# Designing a minibinder for neural cell adhesion molecule L1-like protein

The target was a fibronectin type-III domain of human neural cell adhesion molecule L1-like protein.

Target sequence: QPTFLKVIKVDKDTATLSWGLPKKLNGNLTGYLLQYQIINDTYEIGELNDINITTPSKPSWHLSNLNATTKYKFYLRACTSQGCGKPITEESSTLGEG

Starting binder sequence: SLEARYAMVMRMYEAAQKALQKLIKMADETREEIRQGDPGAAKRLKKIQKVIEKYLAMLQKYAEQLEALRARLQ

A model of the two together, with the target as the first chain:
Amino acid sequence: QPTFLKVIKVDKDTATLSWGLPKKLNGNLTGYLLQYQIINDTYEIGELNDINITTPSKPSWHLSNLNATTKYKFYLRACTSQGCGKPITEESSTLGEG
Amino acid sequence: SLEARYAMVMRMYEAAQKALQKLIKMADETREEIRQGDPGAAKRLKKIQKVIEKYLAMLQKYAEQLEALRARLQ
């Protein structure tokens, strides 16, 4: 899994995440799978959206077209030709309109 | 040796990552200052974000170097 995952910037409809390289890899890193979904205080409620990041050296990703004033959970997995590993997770909320 | 170069670039990556994490914390603190009405905080946040972008570029460069070295080490 990646060494960290942080939301480094948010506004009303975007979020930018940053992460670190995995400490241990089974094979050569080929990229990352970024997943995200809407959550609330009770449970995870939205569909899981998938983003395949095929540039393994990339340390960040910019998400757009998010809902305002909405809490999201993010899952990041490091991937090799053998598949993707366990996720590291982070939560953040977009800002309100206005 | 290739192993020694890999270890050196890995240390450089880790140092840049630590600096980035401090910058992320500073950006979070500056966002709180904006919410509390500090009139200069927005300009400070923009400066911090520019430095964050520089560190993201450094991390990508080091990660590319590590990938190239790993391929040579096989």
């Amino acid at each position: 899994q990646p060494t960290f995952l942080k939301v480094i910037k948010v506004d009303k409809d975007t979020a930018t995440l940053s992460w670190g390289l995995p400490k241990k890899l089974n094979g050569n890193l080929t990229g990352y799978l970024l997943q995200y979904q809407i959550i609330n205080d009770t449970y995870e409620i939205g569909e899981l959206n998938d983003i395949n990041i095929t540039t393994p050296s990339k340390p960040s990703w910019h998400l757009s077209n998010l809902n305002a004033t909405t809490k999201y959970k993010f899952y990041l997995r490091a991937c090799t030709s053998q598949g993707c590993g366990k996720p590291i997770t982070e939560e953040s909320s977009t800002l309100g309109e206005g | 040796s290739l192993e020694a170069r890999y270890a050196m670039v890995m240390r450089m990556y880790e140092a840049a990552q630590k600096a980035l994490q401090k910058l992320i914390k500073m950006a979070d603190e500056t966002r709180e200052e904006i919410r509390q009405g500090d009139p200069g905080a927005a300009k400070r946040l923009k400066k911090i974000q520019k430095v964050i972008e520089k560190y993201l570029a450094m991390l990508q460069k080091y990660a590319e170097q590590l990938e190239a070295l790993r391929a040579r080490l096989q």

All structures and effects on binding described here were computed, and none was measured.

## The two helices and their partners

The first mutant combined I24Q and A63M and was expected to reduce affinity sharply relative to the starting design. Binder I24, in helix 1, had rested against target strand residues K6 and I8, while binder A63, in helix 2, lay against target loop residue S57. The mutant could not be placed reliably on the target. Glutamine may have been too polar for the first site, or methionine too long for the second.

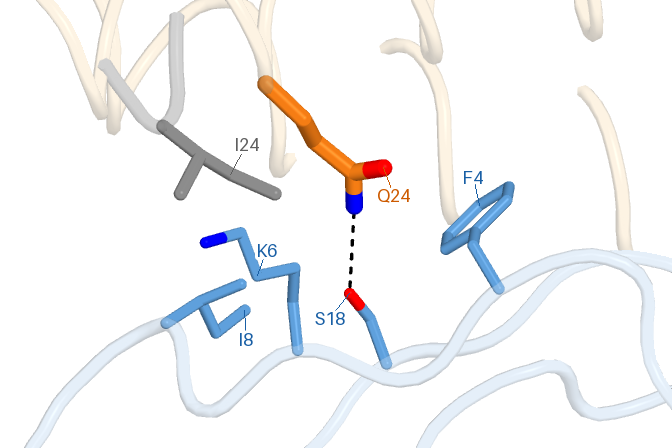
The I24Q replacement near target F4, K6, I8 and S18, with the old side chain in gray, the new one in orange and target residues in blue. Each close-up shows one of several predicted models, with close polar atoms joined by dashes; only those that persist from model to model count as bonds in the text.

Pairing I24F with E67K also brought a large expected loss of affinity. Binder E67, in helix 2, had only grazed target P56 and S57, and again no dependable bound structure emerged. Phenylalanine kept position 24 nonpolar, but its rigid ring may not have fitted beside target K6 and I8. The charge reversal at 67 could also have been responsible. The starting design remained the running best.

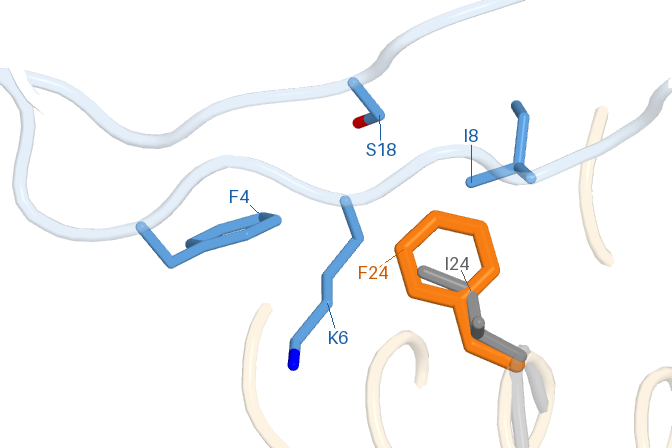
I24F, with the mutant overlaid on the earlier design's pose, beside target F4, K6, I8 and S18.

Q17E, in helix 1, was expected to enhance affinity greatly and became the running best. Both glutamine and glutamate formed a hydrogen bond with target T3 and lay against target F4, so the contacts alone did not explain the gain. One possibility is that the charged carboxylate accepted a stronger hydrogen bond than the similarly shaped amide.

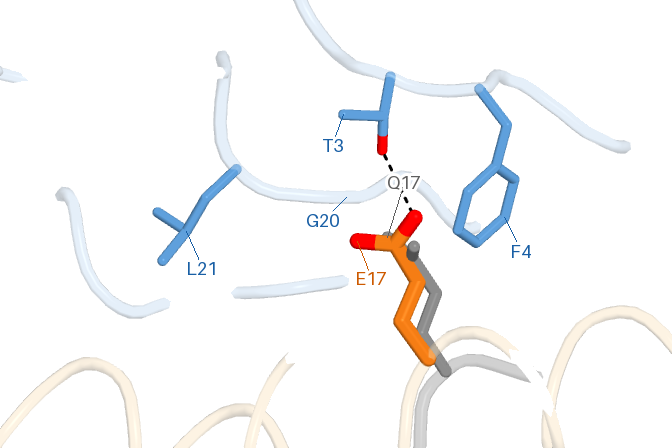
Q17E among target T3, F4, G20 and L21.

With Q49Y and L56A, both in helix 2, expected affinity fell far below that of the running best. Binder Q49 had brushed target K9, and binder L56 had sat against target P59 and S60. The mutant's position on the target was uncertain. Shortening leucine to alanine plausibly removed nonpolar contact with the proline ring, although the bulky tyrosine may have contributed.

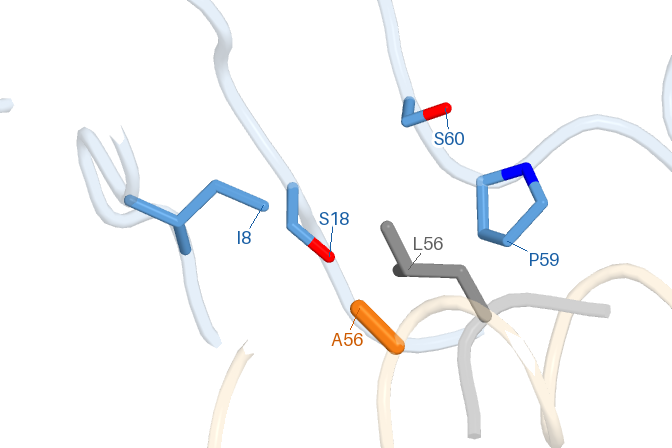
L56A facing target I8, S18, P59 and S60.

## The outer surface and the loop around target S57

E33A in helix 1, together with Q65R in helix 2, left expected affinity essentially unchanged. Neither position made lasting contact with the target before or after replacement, which probably explains why the shift in charge mattered so little. Neither replacement was kept.

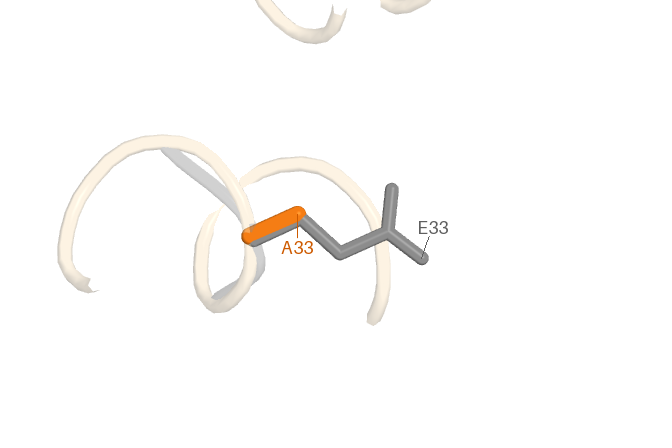
E33A, with no target residue near enough to be drawn.

E64Q was likewise expected to have little effect on affinity and was not carried forward. Binder E64, in helix 2, lay against target S57, whereas glutamine only skimmed it. Exchanging acid and amide had mattered greatly at position 17, but here neither the charge nor the closer contact appeared important.

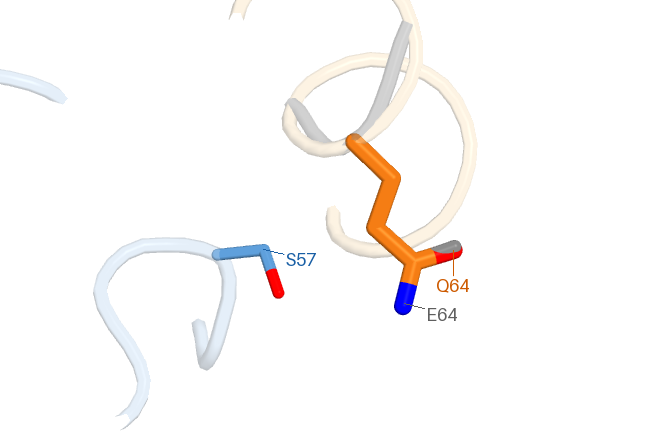
E64Q next to target S57.

The mutant carrying Q21R and E67L was expected to enhance affinity, and it became the running best. At position 21 in helix 1, arginine lay against target F4 as glutamine had. At position 67, leucine turned a marginal contact with target P56 and S57 into a fuller one and also reached target L29. Leucine and proline offer hydrocarbon surfaces that suit a nonpolar partner better than a carboxylate. This made E67L an attractive explanation, though the pair did not isolate it.

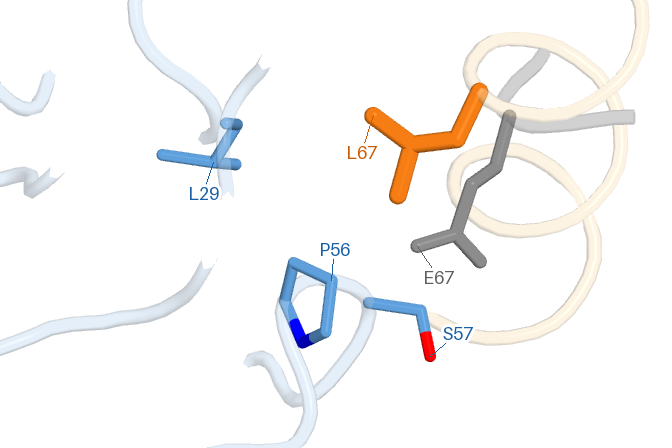
E67L beside target L29, P56 and S57.

Combining the reversion R21Q with L67I made no appreciable difference to expected affinity. Binder Q21 still met target F4, and binder I67 held on to target P56 and S57 but lost L29. Unless the two effects cancelled, neither the arginine nor the reach to L29 was essential, and nonpolar character at 67 may have mattered more than exact shape. The running best retained R21 and L67.

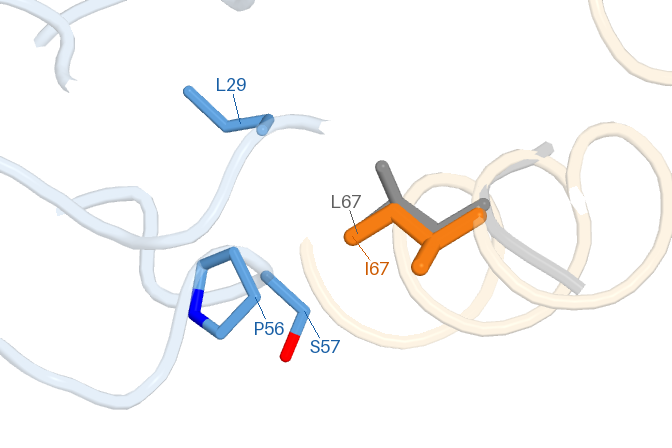
L67I beside target L29, P56 and S57.

## The strand at target K6 to K9 and the loop at L25

I24V was expected to reduce affinity and was set aside. Valine, one carbon smaller than isoleucine, preserved the contact with target I8 but lost the one with target K6. Isoleucine probably spanned the gap between I8 and the hydrocarbon part of the lysine side chain. Together with the earlier glutamine and phenylalanine mutants, each complicated by another replacement, this suggested a site sensitive to both size and chemistry.

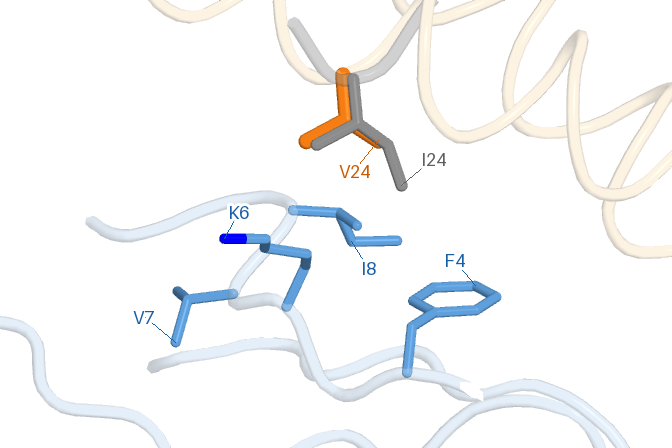
I24V against target F4, K6, V7 and I8.

Q49M and R70H, both in helix 2, together raised expected affinity and gave a new running best. Binder M49 settled against target K9, which glutamine had scarcely reached. A flexible methionine can lie along a lysine's carbon chain, perhaps more easily than the tyrosine tried earlier. Binder R70 had made only glancing contact with target L25, G27 and N28, whereas histidine nestled against L25 and formed a hydrogen bond to its backbone. Either replacement, or both, could have supplied the gain.

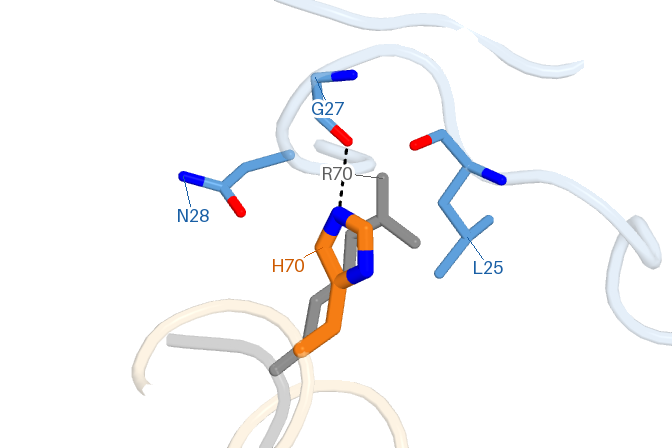
R70H near target L25, G27 and N28.

## Helix 2 opposite target P59 and S60

For K54R, expected affinity stayed about level, and the running best was unchanged. Neither lysine nor arginine at this helix 2 position engaged the target consistently. The replacement preserved a positive charge where there was no evident partner.

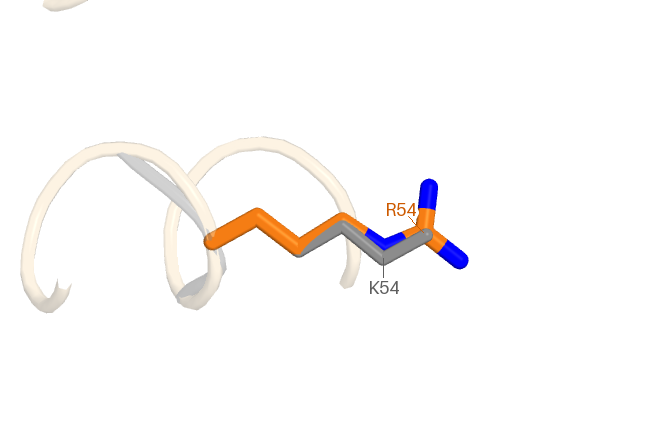
K54R, with no target residue close enough to show.

A steep drop in affinity was expected for L56K, which was discarded. Leucine's contacts with target P59 and S60 gave way to a complex with no trustworthy arrangement. Because this replacement stood alone, it implicated position 56 directly. Lysine probably brought a charge into a place where it could not be well hydrated. The earlier alanine mutant fitted the same reading, that the site needed a substantial nonpolar side chain.

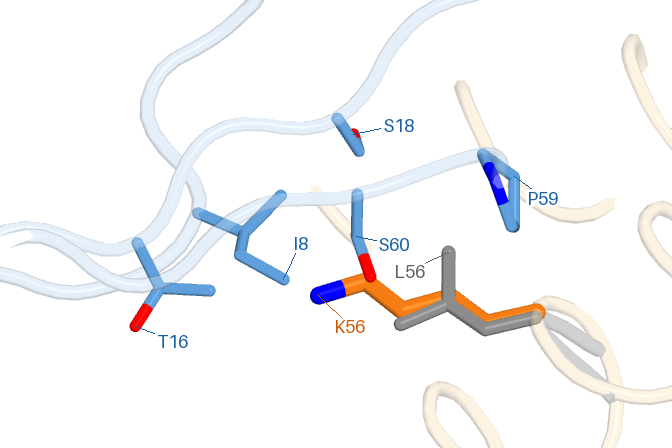
L56K, with the mutant superimposed on the earlier design's pose, near target I8, T16, S18, P59 and S60.

## The binder's periphery and target N28

E32A in helix 1 and K61R in helix 2 were jointly expected to leave affinity much as it was, and neither was adopted. Both positions lacked persistent target contacts in either form. As in the mutant containing E33A, removing a glutamate away from the interface brought no evident benefit.

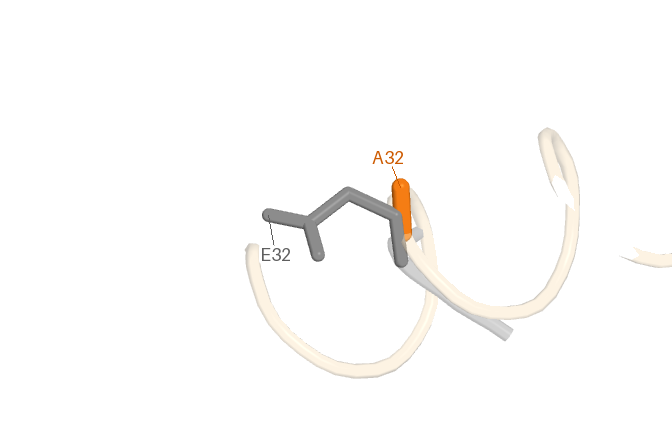
E32A, with no target residue within drawing distance.

Expected affinity hardly moved with A15R in helix 1, so the running best kept its alanine. Neither side chain held a contact with the target. The much larger arginine was probably accommodated because it could extend into solvent.

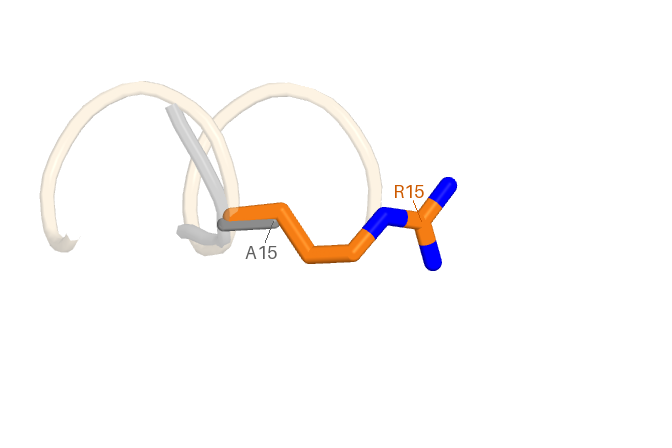
A15R, with no neighboring target residue to display.

A71K, near the end of helix 2, was expected to be roughly neutral for affinity and was not retained. Lysine lay against target N28, which alanine had only just reached, and binder Q74 gained a hydrogen bond to the same residue. These additions yielded no clear advantage, perhaps because polar contacts at an exposed edge largely replace interactions with water.

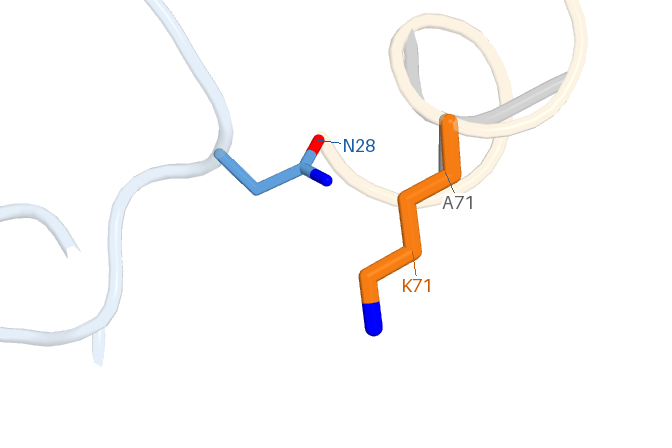
A71K alongside target N28.

A57N with M58R, both in helix 2, produced no notable shift in expected affinity and was also left out. Although these binder positions lay between the target-facing L56 and L59, neither formed stable contacts before or after replacement. A helix turns about 100 degrees per residue, so neighbors in sequence can face very different surroundings.

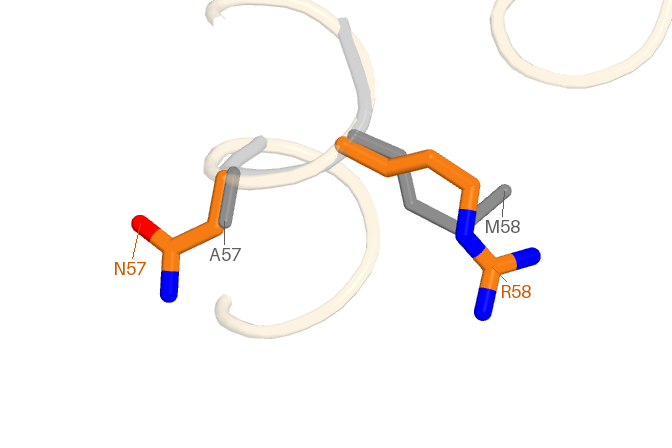
A57N and M58R, with no target residue close enough to appear.

## What the target wants from a binder

The best design overall carried Q17E, Q21R, Q49M, E67L and R70H. Its interface was predicted with confidence, and its expected affinity was far greater than that of the starting design.

Final binder sequence: SLEARYAMVMRMYEAAEKALRKLIKMADETREEIRQGDPGAAKRLKKIMKVIEKYLAMLQKYAEQLLALHARLQ

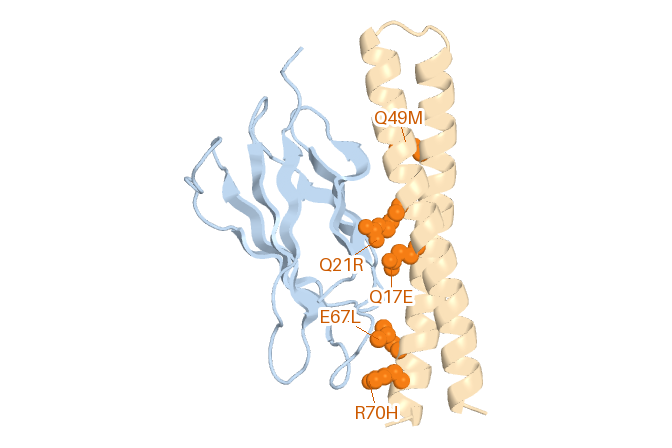
The whole final complex, with the target in pale blue, the binder in pale orange and side chains that differ from the start as orange spheres.

On binder helix 1, the predictions favored glutamate at 17, beside target T3 and F4, and isoleucine at 24, bridging target K6 and I8. Position 21 appeared to accept either arginine or glutamine. Binder Y13 and R31 formed hydrogen bonds to the backbones of target L21 and I8, respectively, but neither was varied.

On helix 2, the predictions favored leucine at 56 against target P59 and S60, and leucine or isoleucine at 67 against target P56 and S57. Methionine at 49, beside target K9, and histidine at 70, bonded to the backbone of target L25, were favored as a pair. Binder L59, Q60, A63, E64 and L66 completed this face along target L21, S57 and P59. Of these, only E64 was replaced on its own, and glutamine served about as well.

The predictions argued most directly against lysine at binder position 56 and valine at 24. Glutamine or phenylalanine at 24, tyrosine at 49, alanine at 56, methionine at 63 and lysine at 67 also called for caution, although each was tried only in a pair. Replacements away from the interface, and extra polar contacts with target N28, offered little expected gain.